Designing a minibinder against a Nitrososphaerota UbiD family decarboxylase

A phenylalanine on the first helix of the target, a UbiD family decarboxylase from Nitrososphaerota, stood out among the polar and hydrophobic residues of the site. The target sequence may represent only one domain of the protein.

Target sequence: MSQIEAQYNEFTNAITQTVSNVDVNLLVKMMYLERKLPDAPPMVELVVDYNSGTNMQNKSEAIRAKYGFPMNVGEHGLTLVGQMGVPLVEEISKDRDIHFISGKATPASY

Starting binder, 65 residues: MEELYELLEQMKNADPETQSKIFKKIIKLIKKAKSKQEVFSMMHAIFKAFGKSFKFFDEIIEKNS

Co-folded model of the target and the binder:
Amino acid sequence: MSQIEAQYNEFTNAITQTVSNVDVNLLVKMMYLERKLPDAPPMVELVVDYNSGTNMQNKSEAIRAKYGFPMNVGEHGLTLVGQMGVPLVEEISKDRDIHFISGKATPASY
Amino acid sequence: MEELYELLEQMKNADPETQSKIFKKIIKLIKKAKSKQEVFSMMHAIFKAFGKSFKFFDEIIEKNS
């Protein structure tokens, strides 16, 4: 393992110690893309897994009312697709019923 | 956050060896954070201030899709 990789792992591990319900690699990629392309938030497919027993109808209604993104709602979670920044992920992560947030970020192509 | 901004400023003019030592101090500050909000704020400051200084992280970030 190179010194650079070890330092990256220490960095991401330190973040995960406190922000444990969000994929740290997603967060880092989003911030990297925001830095590289400051005028266009990245295109993100955000996958939100909820704890067992969560009322997904209630959660989907709350998300739609607050953010308005197109989304697919499943039995245990939902997927949001659109241009979004890290502040939105931070806000979503405050929900105690969330088990884990993951996803993919790519440069905005438009 | 004052300590973080001071360390980031020191890194701008530091050689690679000193940058590595300063970054270890930054990692310790992240570990001491009291809230998710503080960690998110630290991440924003780090990436805004020093993306060019840490271009070797750029390659790792690209690999970790």
């Amino acid at each position: 393992m190179s010194q650079i990789e070890a330092q990256y792992n220490e960095f991401t591990n330190a973040i995960t110690q406190t922000v444990s319900n969000v994929d740290v690699n997603l967060l880092v990629k989003m911030m990297y893309l925001e830095r590289k392309l400051p005028d266009a938030p990245p295109m993100v497919e955000l996958v939100v897994d909820y704890n067992s027993g969560t009322n997904m109808q209630n959660k989907s209604e709350a998300i739609r009312a607050k953010y308005g993104f197109p989304m697919n709602v499943g039995e245990h979670g939902l997927t949001l697709v659109g241009q979004m920044g890290v502040p939105l992920v931070e806000e979503i992560s405050k929900d105690r019923d969330i088990h884990f947030i993951s996803g993919k970020a790519t440069p905005a192509s438009y | 956050m004052e300590e973080l901004y001071e360390l980031l400023e020191q890194m701008k003019n530091a050689d690679p060896e000193t940058q590595s030592k300063i970054f270890k101090k930054i990692i310790k500050l992240i570990k001491k954070a009291k809230s998710k909000q503080e960690v998110f704020s630290m991440m924003h400051a780090i990436f805004k201030a020093f993306g060019k200084s840490f271009k070797f992280f750029d390659e790792i970030i690209e690999k970790n899709s």

Every structure and outcome here came from computation, so the comparisons rest on prediction rather than experiment. All mutations were in the binder, and each variant was built on and compared with the best design so far, called the working design.

1. D to Y at position 58 and I to N at position 61 left predicted affinity about the same. On binder helix 4, Y58 traded a salt bridge with target R35 for packing against target K29, Y32 and L33. N61 gave up packing on target V28, K29 and Y32 but hydrogen-bonded to target Y8 and the N25 backbone. The exchanges may have cancelled, and neither mutation was kept.

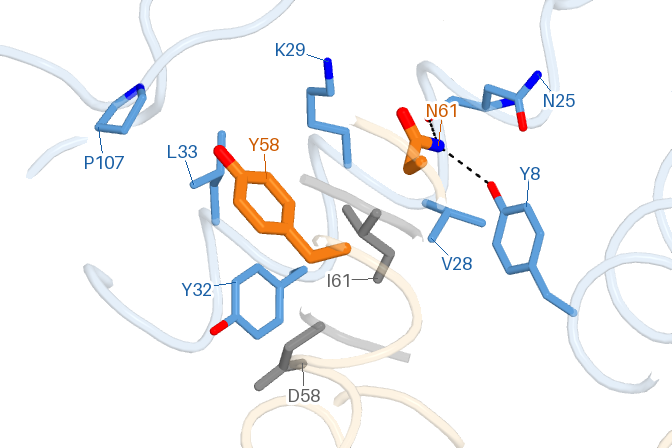
I61N and D58Y near target Y8, N25, K29 and Y32, with old side chains gray, new ones orange and target residues blue. In every panel, a dashed line is a polar contact in that particular model; the text goes by what most predictions agree on, which may be fewer bonds.

2. Following F to P at position 40 and F to I at position 56, the target was predicted to be bound less well. F40, on binder helix 3, had covered target V19, L27, V86 and E90, whereas proline only grazed target T18. I56 loosened the contact with target I4, and the binder shifted. Proline removes bulk and disrupts helices, making it the likelier cause. The pair was dropped.

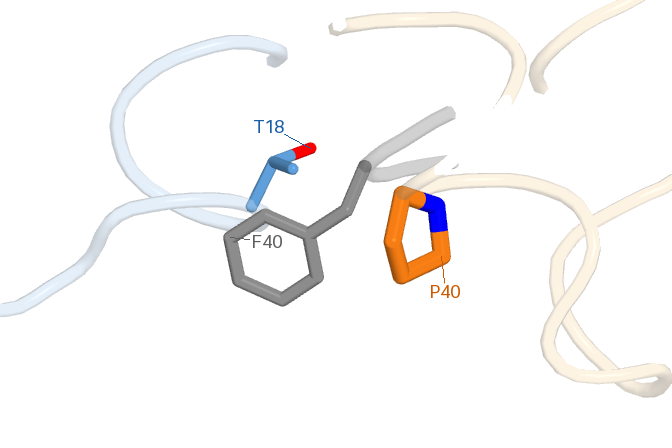
F40P near target T18, with the old binder laid onto the new pose.

3. According to the model, I to W at position 27 and G to Y at position 51 likely diminished binding. W27, on binder helix 2, touched target E10 and F11 as isoleucine had, and Y51 packed against target R35. However, binder F23 lost target F11, and binder D58 lost its salt bridge. The large rings may have displaced their neighbours, and both were discarded.

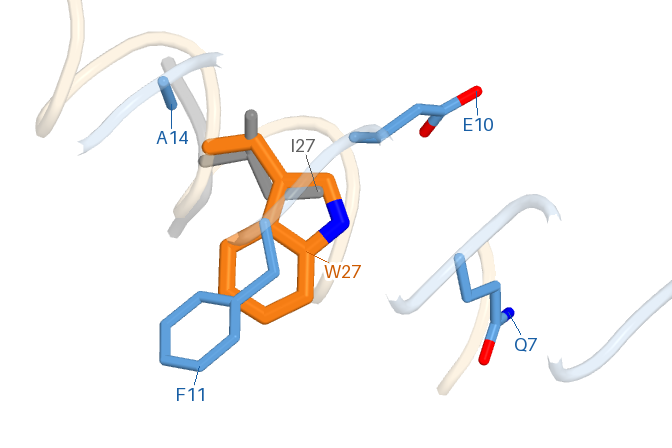
I27W beside target Q7, E10, F11 and A14.

4. The variant with H to T at position 44 and F to L at position 56 gave roughly equal predicted affinity. Both residues at 44 only brushed target M31, while L56 made less contact with target I4 than phenylalanine had. Neither original side chain appeared essential, but the working design stayed unchanged.

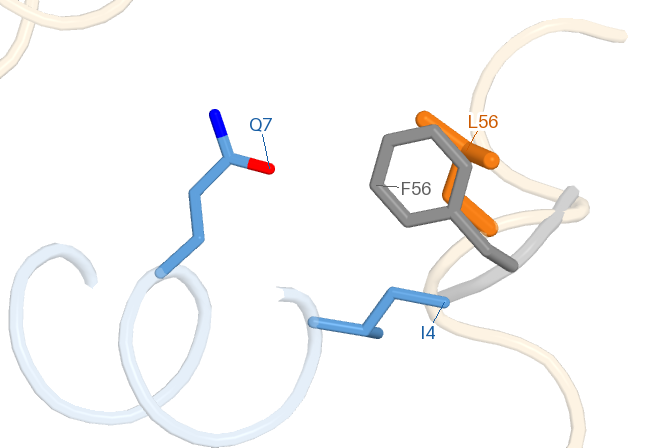
F56L beside target I4 and Q7.

5. Q to K at position 37 and F to L at position 40 made little difference to predicted affinity. K37, like glutamine, scarcely reached target E90. L40 lost target V19 but retained L27, V86 and E90, suggesting that a smaller hydrophobic residue could serve here. Neither was retained.

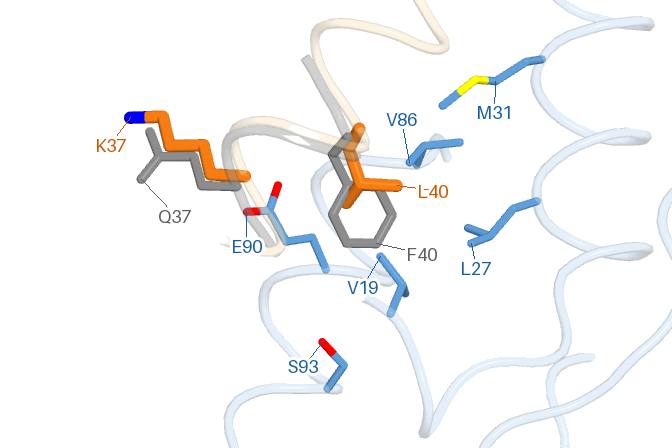
F40L and Q37K near target V19, L27, V86 and E90.

6. With I to E at position 60 and N to R at position 64, the target was expected to be bound better. Near the end of binder helix 4, N64 had hardly touched the target, whereas R64 lay against target Y8 and hydrogen-bonded to target N9. E60 kept contact with target E5 and Y8, lost I4, and put a negative charge near that of E5. Arginine's reach was the more plausible benefit, though it was not tested alone. This became the working design.

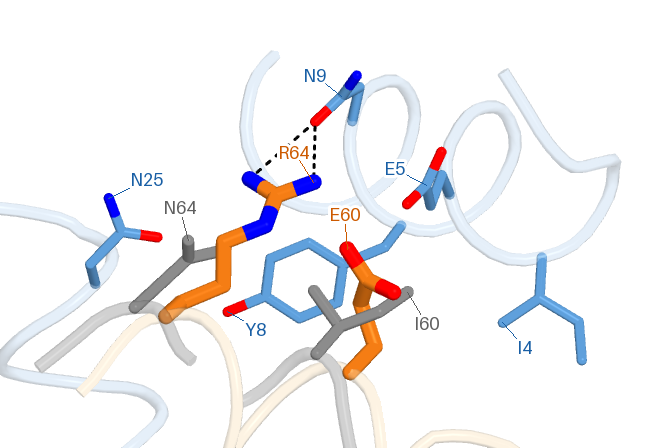
I60E and N64R near target I4, E5, Y8 and N9.

7. The model indicated that S to M at position 20 and F to Y at position 54 likely enhanced binding. M20, on binder helix 2, gave up serine's side-chain hydrogen bond to target Q7, kept the backbone one, and added packing on target Q3 and I4. In a binder loop, F54 had made no lasting contact, but tyrosine's hydroxyl could hydrogen-bond to target Q7, perhaps replacing serine's. Both were carried forward.

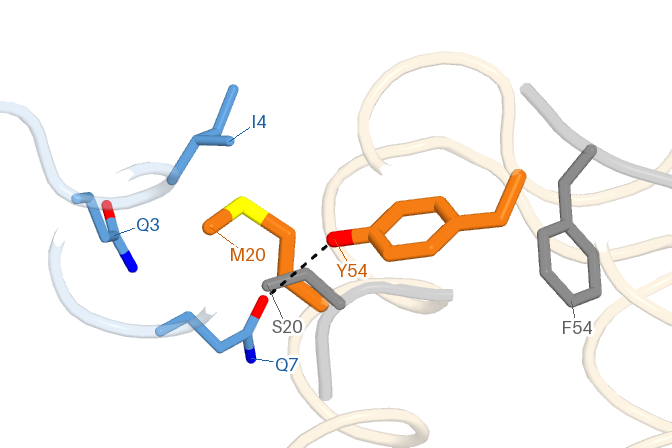
S20M and F54Y beside target Q3, I4 and Q7.

8. F to L at position 40 with E to A at position 62 produced a loss of predicted affinity. This time L40 packed only on target E90, and A62 gave up glutamate's hydrogen bond and packing with target Y32. Each loss had a milder or tolerated precedent, in variants 5 and 1 respectively, so the cost may have come from their combination. The working design was unchanged.

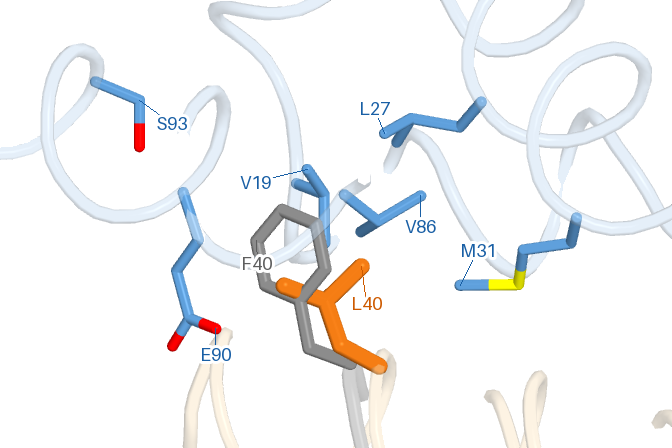
F40L near target V19, L27, V86 and E90.

9. I to T at position 27 and E to D at position 60 weakened predicted affinity. T27 hydrogen-bonded to target Q7 but no longer covered target F11, and binder M20 and Y54 lost their own bonds to Q7. D60 made the same contacts as glutamate. That pointed toward position 27, where a medium-sized hydrophobic residue seemed to fit best. Both were dropped.

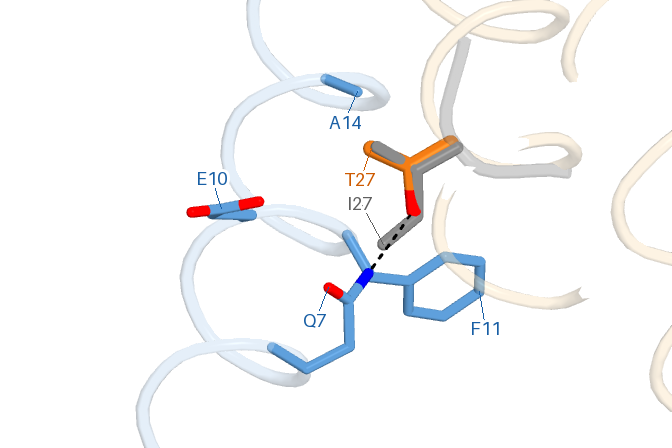
I27T beside target Q7, E10, F11 and A14.

10. After M to T at position 20 and F to Y at position 23, the target was predicted to be held less tightly. T20 lost all of methionine's steady contacts. Y23 hydrogen-bonded to the backbone of target Q7 but left target F11, and binder Y54 again lost Q7. The new polar bond apparently did not repay the lost contacts, and the pair was set aside.

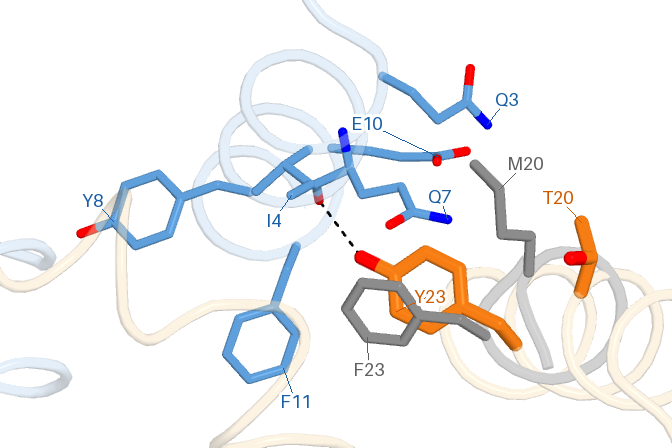
F23Y and M20T near target Q3, I4, Q7 and F11.

11. By the model's account, K to N at position 24 and Q to H at position 37 likely strengthened binding. Both original residues had made only glancing contact. N24, on binder helix 2, now hydrogen-bonded to target Q7, and H37, on helix 3, to target E90. Either bond may have helped, since they came without losses elsewhere. Both joined the working design.

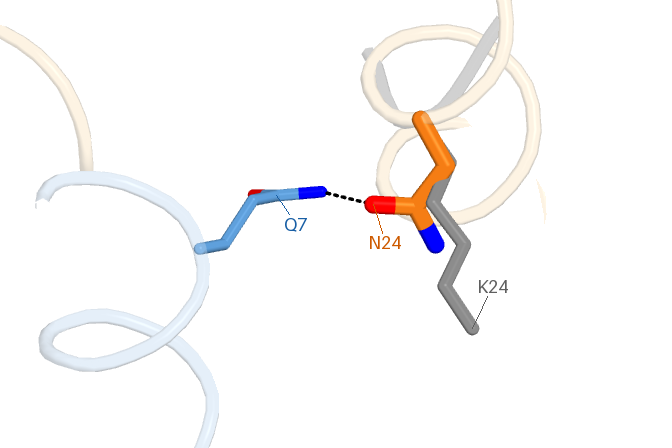
K24N beside target Q7.

12. A to H at position 33 with R to L at position 64 brought a large loss of predicted affinity. H33, in a binder loop, gained a backbone hydrogen bond with target T18. L64 packed on target N25, abandoning arginine's contacts with target Y8 and N9, while binder Y54 lost target Q7. Together with variant 6, this suggested that R64 mattered, although H33 could have contributed. Neither was kept.

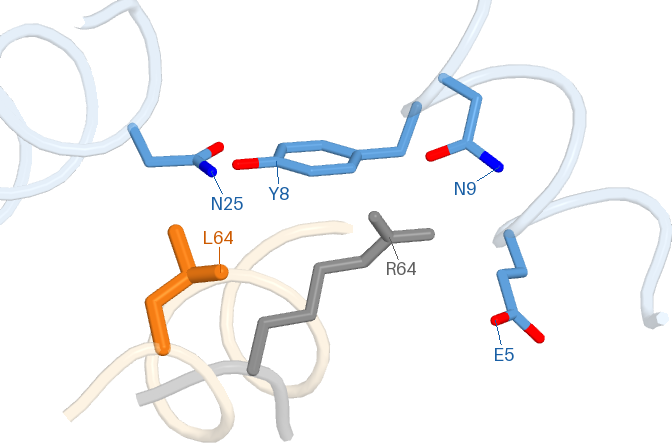
R64L near target E5, Y8, N9 and N25.

13. F to M at position 40 and D to E at position 58 left predicted affinity much as it was. M40 kept target L27 and E90 but lost V19 and V86. E58 exchanged salt bridges with target R35 and K36 for a hydrogen bond to target Y32. As in variant 1, salt bridging from position 58 seemed replaceable. The working design stood.

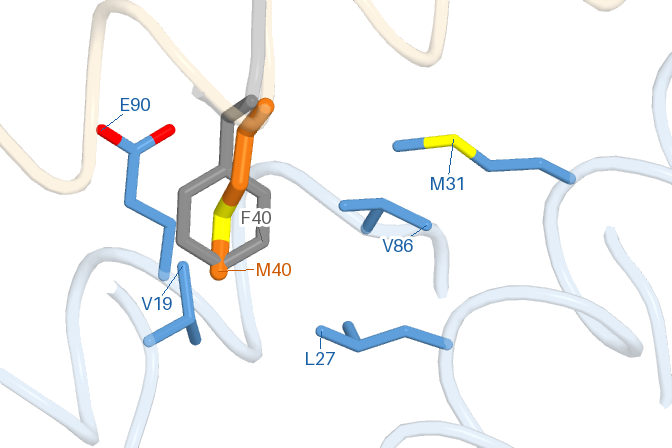
F40M near target V19, L27, V86 and E90.

14. With F to L at position 40 and H to K at position 44, the target was expected to be bound about as well as before. L40 retained all of phenylalanine's partners here. K44 packed on target M31, which histidine had only brushed, and formed a salt bridge with target E34. The contacts did not explain why these additions brought no gain, and the pair was not adopted.

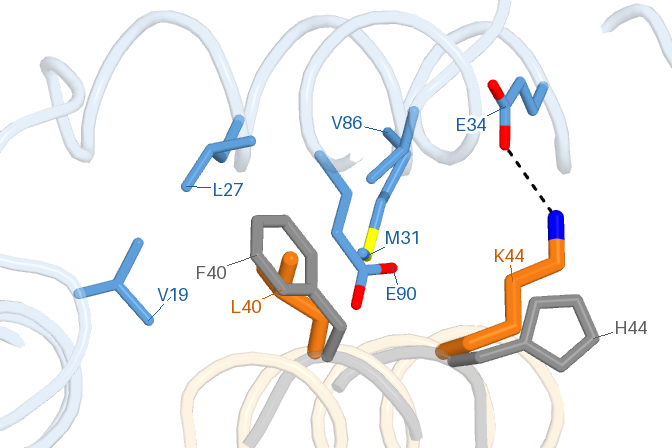
F40L and H44K near target L27, M31, E34 and V86.

15. In the model, E to A at position 59 and S to V at position 65 likely reduced binding. Neither residue at 59 held a steady target contact. At the binder's C terminus, valine replaced serine's hydrogen bond to target K29 with packing. A hydroxyl may suit that lysine better, though an indirect effect of A59 remained possible. Both were dropped.

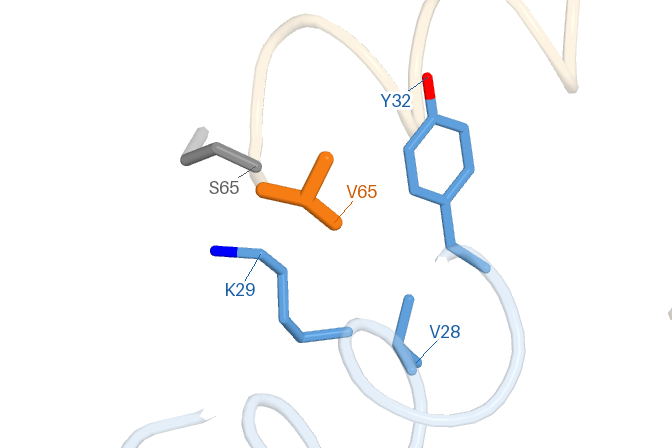
S65V beside target V28, K29 and Y32.

16. D to Q at position 58 with I to W at position 61 lowered predicted affinity. Q58 lost both salt bridges and the packing on target Y32, with nothing in exchange. W61 kept target Y8 and Y32 but lost V28, and binder F47 and S65 lost contacts too. Tryptophan may have been too bulky, though the two mutations were not separated. Neither was carried forward.

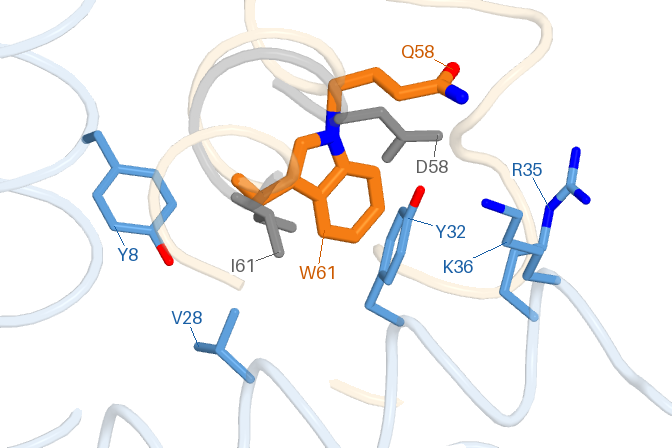
I61W and D58Q near target Y8, V28, Y32, R35 and K36.

The best design was variant 11, which combined M20, N24, H37, Y54, E60 and R64. It was predicted to bind far better than the start, with a confidently modelled interface.

Final binder: MEELYELLEQMKNADPETQMKIFNKIIKLIKKAKSKHEVFSMMHAIFKAFGKSYKFFDEEIEKRS

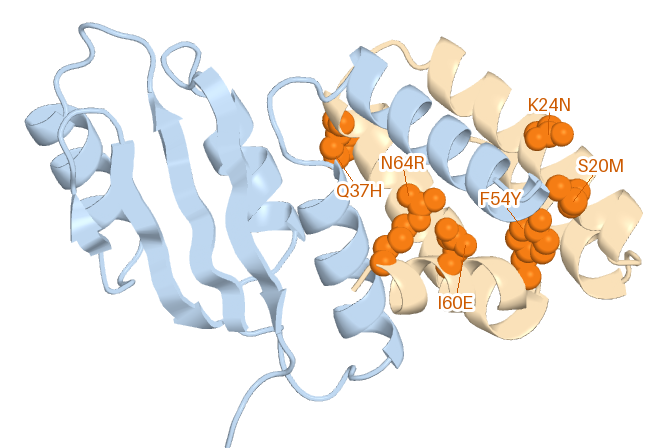
The final complex, with the target pale blue, the binder pale orange and side chains that differ from the start as orange spheres.

The predictions favored a hydrophobic core with polar contacts around it. Binder F23, I27, I30, F47 and F57 surrounded target F11, while binder V39, F40 and M43 covered the patch around target I15, V19 and L27; of these, only 23, 27 and 40 were varied. Position 40 accepted methionine and usually leucine, without improving on phenylalanine. At the edges, the favored choices, each introduced as part of a pair, were methionine at 20 against target Q3 and I4, hydrogen-bonding residues at 24 and 54 for target Q7, histidine at 37 for target E90, and arginine at 64 for target Y8 and N9. Serine at 65 and a residue at 58 that stayed against target Y32 also seemed worth preserving.

The predictions argued against proline at 40, tryptophan at 27 or 61, polar substitutions that uncovered target F11, and above all the pair that removed R64. Since mutations always came in twos, these preferences remained inferences.